The target was a peroxiredoxin from Chloroflexota.

Target sequence: MNENGNSKMVVVCNHADAPHVMPTLIMGASGVGIGDDVILFFCPGGANALVKGELEKIREKHLKGLPDPVQLYDDIVAEGGRVILCELALENKDIAVEDVREGVEIMNAPSFLLYAQGAGLSFVF

Starting nanobody, numbered sequentially along its chain: QVQLQESGGGLVQPGGSLRLSCAASGSSVSDYKIGWYRQPPGKQREWVATILLSGRLYYADSVKGRFAISRDNAKNTVYLQMNDLKPEDTAVYYCNAKNPGEDSWGQGTQVTVSS

Nothing here was measured; every structure and every effect on binding is a prediction.

## Round 1: L52I

The L52I variant, altered in CDR2, was predicted to bind far less strongly than the starting design. The leucine had rested against D75 and E79 on a target helix, whereas the variant could not be placed reliably on the target. Isoleucine is the same size but branches closer to the backbone, so shape probably mattered here.

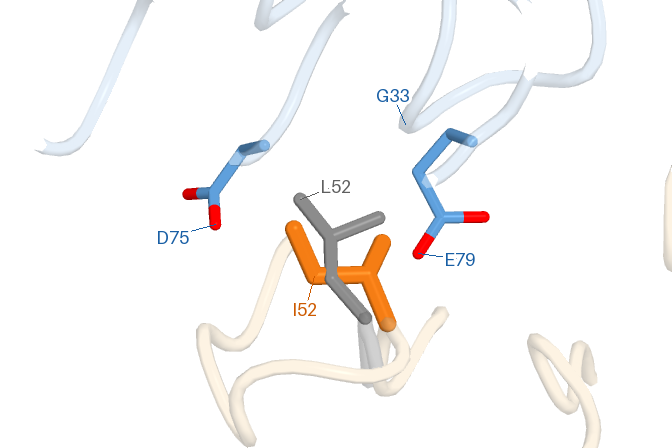
L52I near target G33, D75 and E79, with the old side chain gray, the new one orange and target residues blue. Only one of the repeated predictions is pictured each time, with dashes for its possible hydrogen bonds; the discussion ignores those that don't recur across predictions.

## Round 2: Y58S

Carrying Y58S in CDR2, the binder was expected to bind much less readily than the starting design. The tyrosine had lain against target S30 and G33 on another helix and hydrogen-bonded to the backbone of A29. No dependable complex emerged with serine, which keeps a hydroxyl but is probably too short to cover that surface.

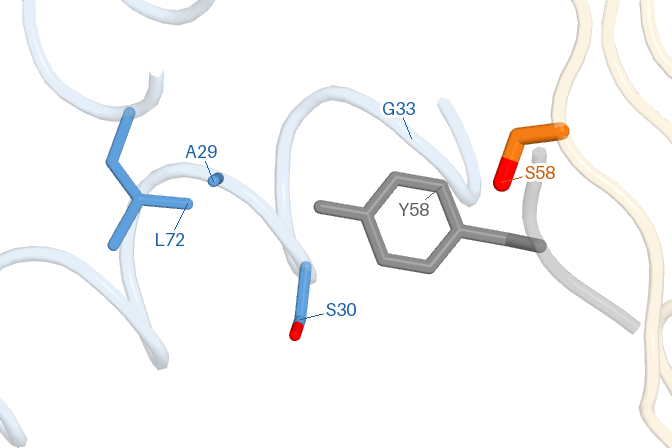
Y58S beside target A29, S30, G33 and L72.

## Round 3: L52Y

With L52Y, predicted binding came out far weaker than for the starting design. A bulky ring replaced the leucine that touched target D75 and E79, and the binder's placement became uncertain. Together with round 1, this suggested a space suited to leucine's particular shape.

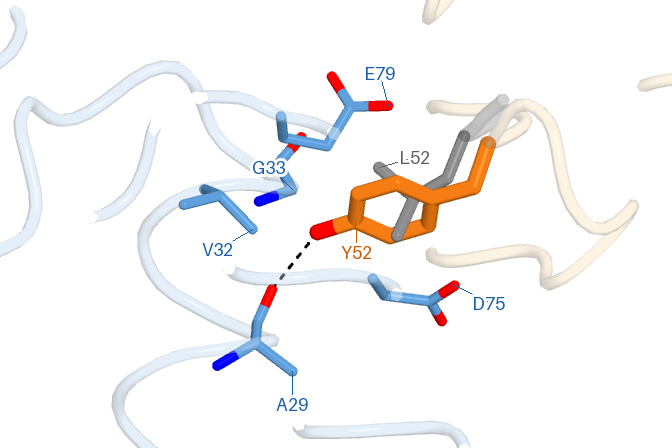
L52Y among target A29, V32, G33, D75 and E79.

## Round 4: L53Y and S54D

The variant combining L53Y and S54D in CDR2 was modelled as binding far less strongly than the starting design. Binder L53 had touched target A78 and E79, while S54 had hydrogen-bonded to target D75. The new contacts could not be established. An aspartate beside D75 might be repelled, but neither mutation was tested alone.

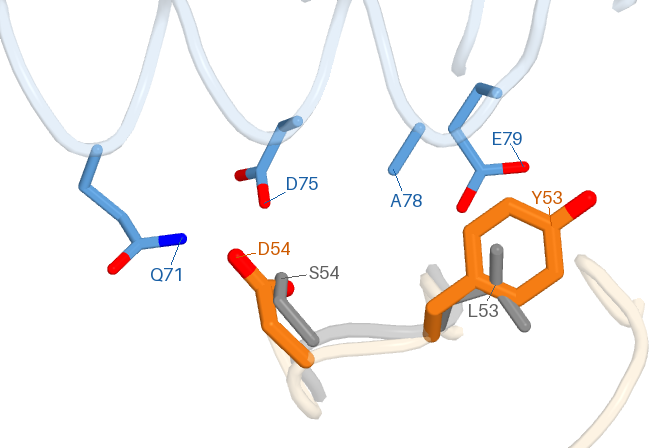
L53Y and S54D laid onto the earlier design's pose, near target D75, A78 and E79.

## Round 5: K33R

Given K33R in CDR1, the binder was predicted to bind more readily than the starting design. The lysine had hydrogen-bonded to the backbone of target V32 and leaned on E79. Arginine gave up the E79 contact but bonded to the backbones of both target V32 and G33. In the binder's framework, Y37 also gained a hydrogen bond to the backbone of target I34.

Arginine's broad guanidinium group can donate hydrogen bonds to neighbouring carbonyls at once, which plausibly suited the end of this target helix. K33R was carried forward.

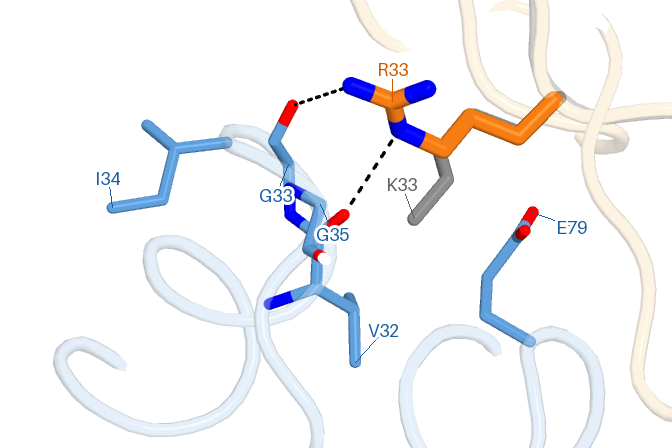
K33R with target V32, G33, I34, G35 and E79.

## Round 6: T50P and Y58Q

With T50P and Y58Q in CDR2, computed binding was far weaker than for the best design so far. Binder T50 had touched target G33 and hydrogen-bonded to its backbone, close to where the Y58 ring lay. Proline lacks threonine's hydrogen-bond donors and glutamine lacks the ring, so either could explain why no convincing complex formed.

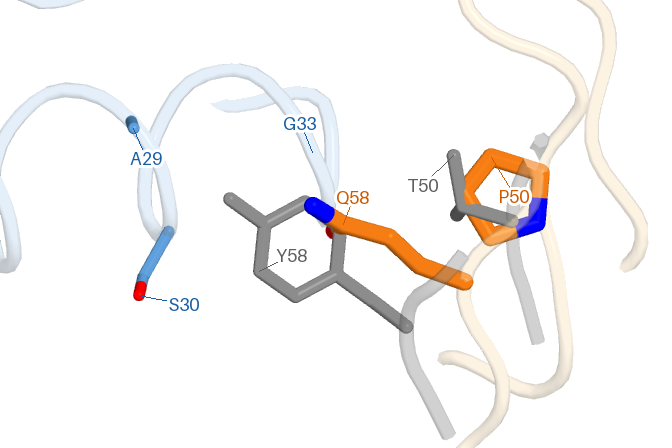
T50P and Y58Q beside target A29, S30 and G33.

## Round 7: S54K and D103N

The variant with S54K in CDR2 and D103N in CDR3 was predicted to bind more strongly than the best design so far. Position 54 traded serine's hydrogen bond to target D75 for broader contact with D74, D75 and A78. At position 103, aspartate had only grazed N6 in a target loop, whereas asparagine hydrogen-bonded to it. Binder L52 also gained contact with target V32.

A long, positive lysine should suit that acidic helix, but the new hydrogen bond may have helped too, and their shares could not be separated. Both mutations were kept alongside K33R.

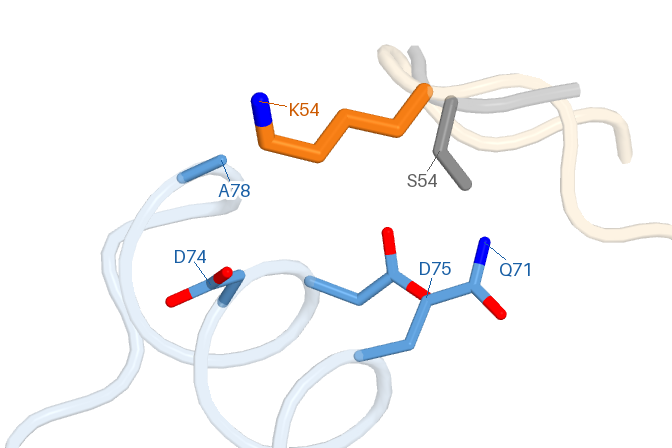
S54K with target Q71, D74, D75 and A78.

## Round 8: L52I and Y58F

Bearing L52I and Y58F, the binder was expected to bind less readily than the best design so far. Isoleucine still met target D75 and E79 but lost V32. Phenylalanine kept target G33 while losing the tyrosine's contacts with A29 and S30. Nearby, binder L53 and K54 lost touch with target A78 and D74, respectively, suggesting a looser fit across CDR2.

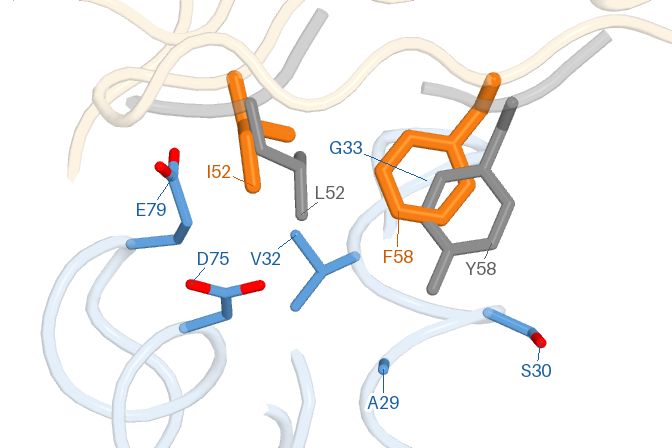
L52I and Y58F among target A29, S30, V32, G33, D75 and E79.

## Round 9: L52I and L53S

With L52I and L53S, modelled binding came out weaker than for the best design so far. Position 52 again lost target V32. Serine at 53 gave up leucine's packing against target A78 and E79, but kept the bond from its own backbone to E79 and added a side-chain hydrogen bond. The recurring loss at V32 cast suspicion on L52I, though this pair alone could not settle it.

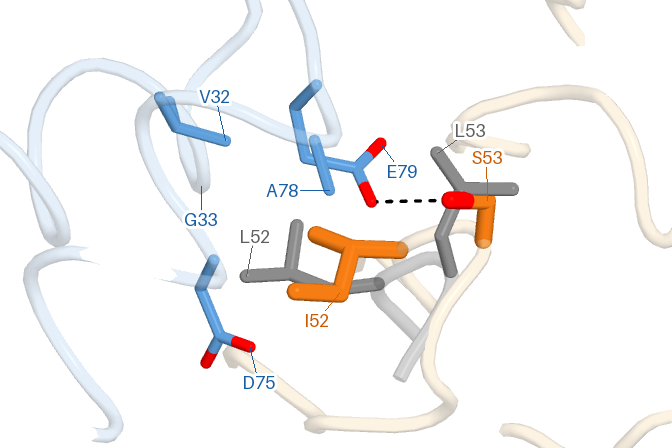
L52I and L53S near target V32, D75, A78 and E79.

## Round 10: L52S and R56F

The variant with L52S and R56F, both in CDR2, was computed to bind far less strongly than the best design so far. Binder L52 had spanned target V32, D75 and E79, and R56 had formed a salt bridge with D75. The variant had no trustworthy placement. Lost packing, lost charge or both could have been responsible.

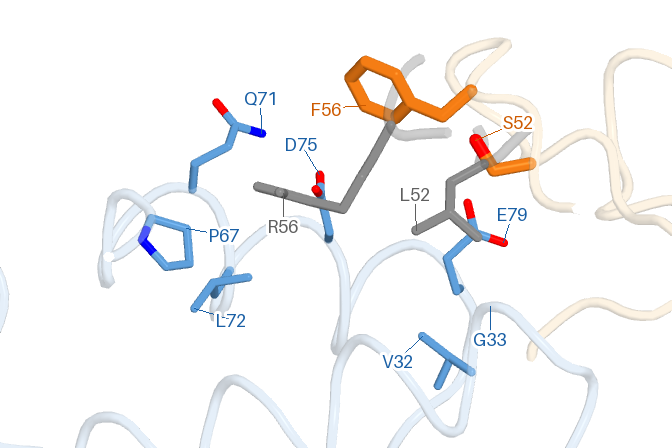
L52S and R56F with target V32, Q71, L72, D75 and E79.

## Round 11: L52I

Given L52I alone, the binder was predicted to bind less readily than the best design so far. Isoleucine held on to target D75 and E79 but missed V32, and binder L53 and K54 lost the same contacts as in round 8. This mutation was therefore enough to cause a setback. Leucine, branching farther from the backbone, seemed better able to bridge the two target helices.

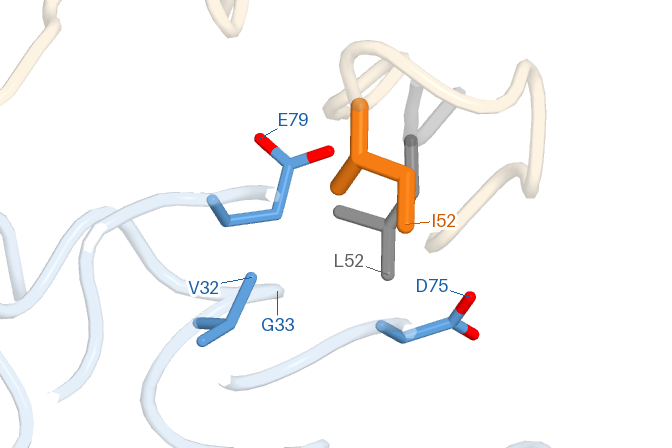
L52I beside target V32, G33, D75 and E79.

## Round 12: Y58F

With Y58F alone, predicted binding was about equal to that of the best design so far. Removing the hydroxyl cost the hydrogen bond to the backbone of target A29, but the ring still covered A29, S30 and G33. Set against Y58S, this implied that the ring mattered more than the hydroxyl, and that L52I was the likelier liability in round 8. Y58F was not adopted.

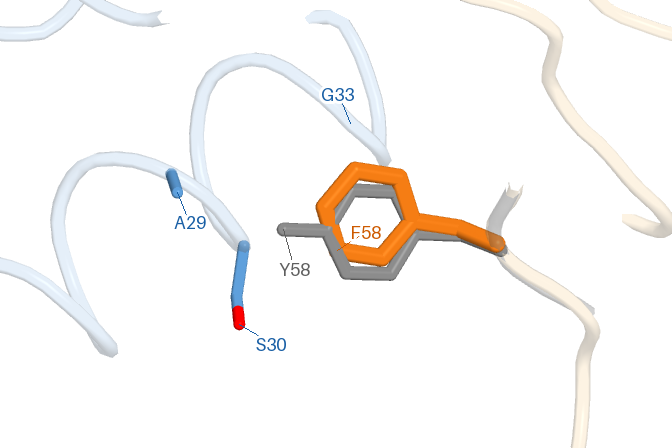
Y58F with target A29, S30 and G33.

## Round 13: K54R and Y58N

The variant pairing K54R with Y58N was expected to bind far less strongly than the best design so far. Its position on the target was unresolved. Arginine preserved the charge of the lysine that had lain along target D74, D75 and A78, whereas asparagine removed the ring at 58. Earlier rounds made the ring the likelier cause, but K54R was never isolated.

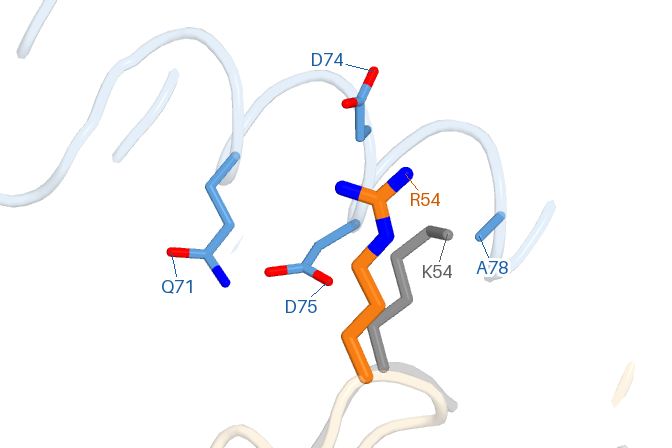
K54R laid onto the earlier design's pose, near target Q71, D74, D75 and A78.

## Round 14: K54I and K98Q

Carrying K54I and K98Q, the binder was modelled as binding much less readily than the best design so far. K98, in CDR3, had hydrogen-bonded to the backbone of target G35 and formed a salt bridge with D37 on a target strand. No reliable contacts could be read for the variant. Each mutation removed a positive charge facing acidic target residues, so either may have hurt.

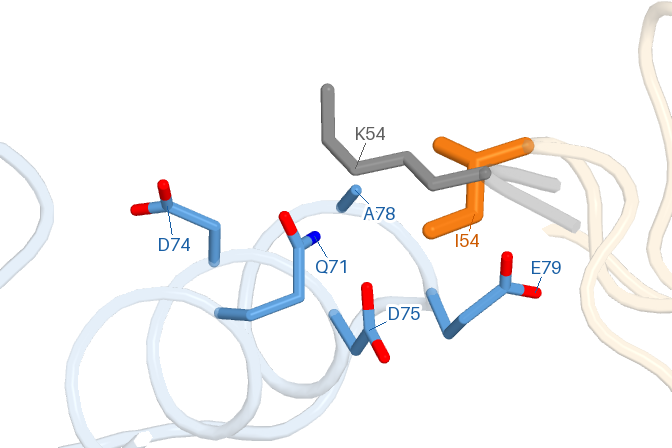
K54I near target D74, D75, A78 and E79.

## Round 15: L53G and R56K

With L53G and R56K, computed binding came out weaker than for the best design so far. Glycine kept its backbone bond to target E79 but had no side chain to lay against A78 and E79. Lysine preserved the salt bridge with target D75. Binder T50 and L52 also lost packing against target G33 and D75, respectively. The sparser contact may explain the decline, which could not be assigned to either mutation.

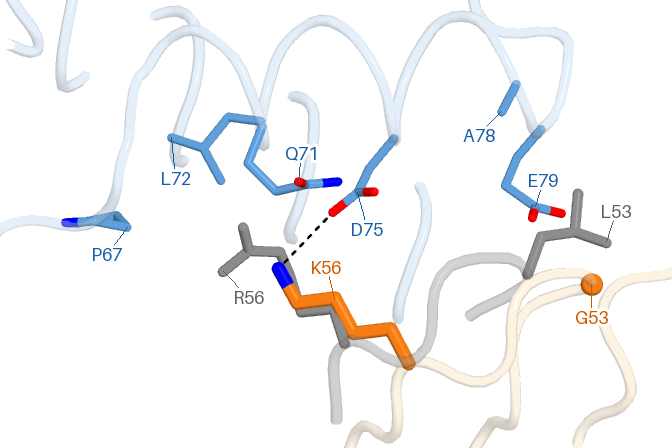
L53G and R56K with target Q71, L72, D75, A78 and E79.

## Round 16: L53S

The L53S variant was predicted to bind about as strongly as the best design so far. Serine retained the backbone bond to target E79 and added a hydrogen bond through its hydroxyl, perhaps offsetting the lost packing against A78 and E79. Glycine could offer no such compensation. The result also pointed to L52I as the problem in round 9. L53S was not carried forward.

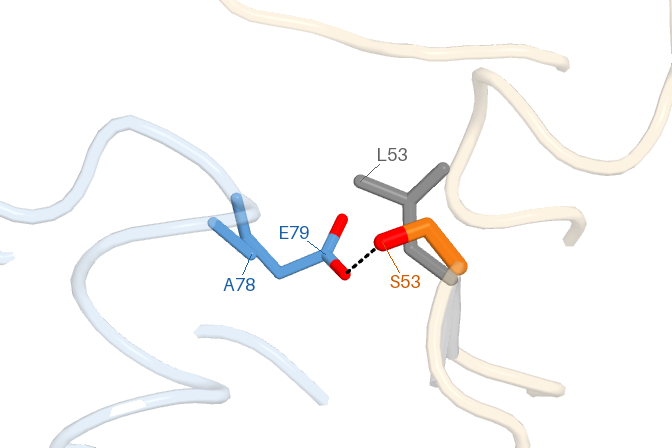
L53S beside target A78 and E79.

## Round 17: R56M

Bearing R56M, the binder was expected to bind much less readily than the best design so far. The salt bridge with target D75 gave way to a glancing contact, and binder K54 lost target D74 and A78. A new salt bridge from binder R33 to target E79 did not make up for this. Methionine is long and flexible but neutral, so positive charge at 56 appeared important.

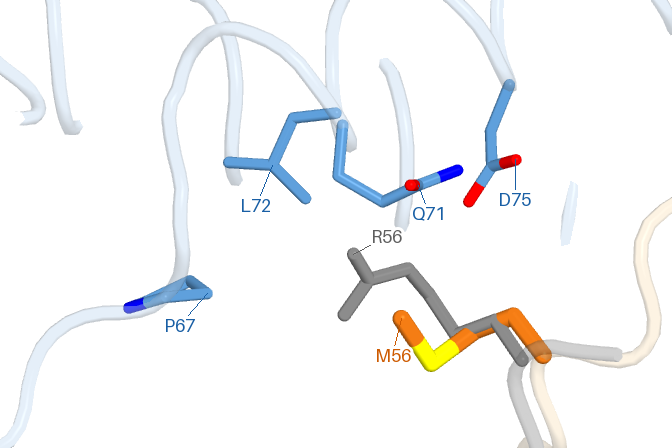
R56M near target P67, Q71, L72 and D75.

## Round 18: Y58T and K98Y

With Y58T and K98Y, predicted binding was far weaker than for the best design so far. The pair removed both the ring that covered target A29, S30 and G33 and the charge that paired with target D37. No credible arrangement of the complex emerged, and either loss could have contributed.

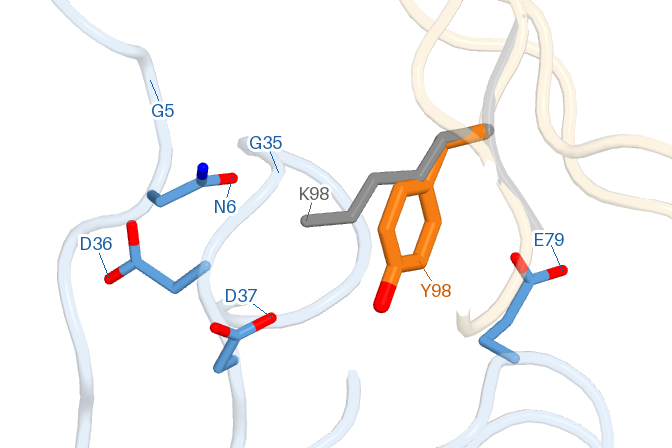
K98Y laid onto the earlier design's pose, near target N6, G35, D36 and D37.

## The resulting design

The best design overall came from round 7 and carried K33R, S54K and D103N. It was predicted to bind far better than the starting design, with moderate confidence in the modelled interface.

Final sequence: QVQLQESGGGLVQPGGSLRLSCAASGSSVSDYRIGWYRQPPGKQREWVATILLKGRLYYADSVKGRFAISRDNAKNTVYLQMNDLKPEDTAVYYCNAKNPGENSWGQGTQVTVSS

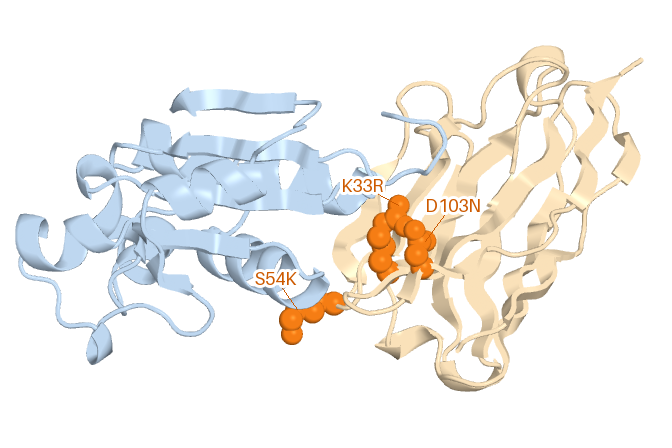
The whole final complex, with the target pale blue, the binder pale orange and the side chains changed by K33R, S54K and D103N as orange spheres.

The predictions favored an interface carried largely by CDR2, with positive side chains facing the target's acidic ones. The clearest case was binder R56 against target D75. Binder K54 along target D74 and D75, K98 against target D37, and the neutral N103 bonded to target N6 also appeared useful, though these positions were only ever changed in pairs.

Around target residues 29 to 33, the models preferred arginine to lysine at binder position 33, where it joined T50 in bonding to the target backbone. They also favored an aromatic ring at binder position 58, either tyrosine or phenylalanine, and leucine at 52 to reach between the helices. Position 53 accepted leucine or serine. The changes to avoid, by these predictions, were reshaping L52, removing the ring at 58 and neutralizing R56, and possibly also losing the positive charge at 54 or 98.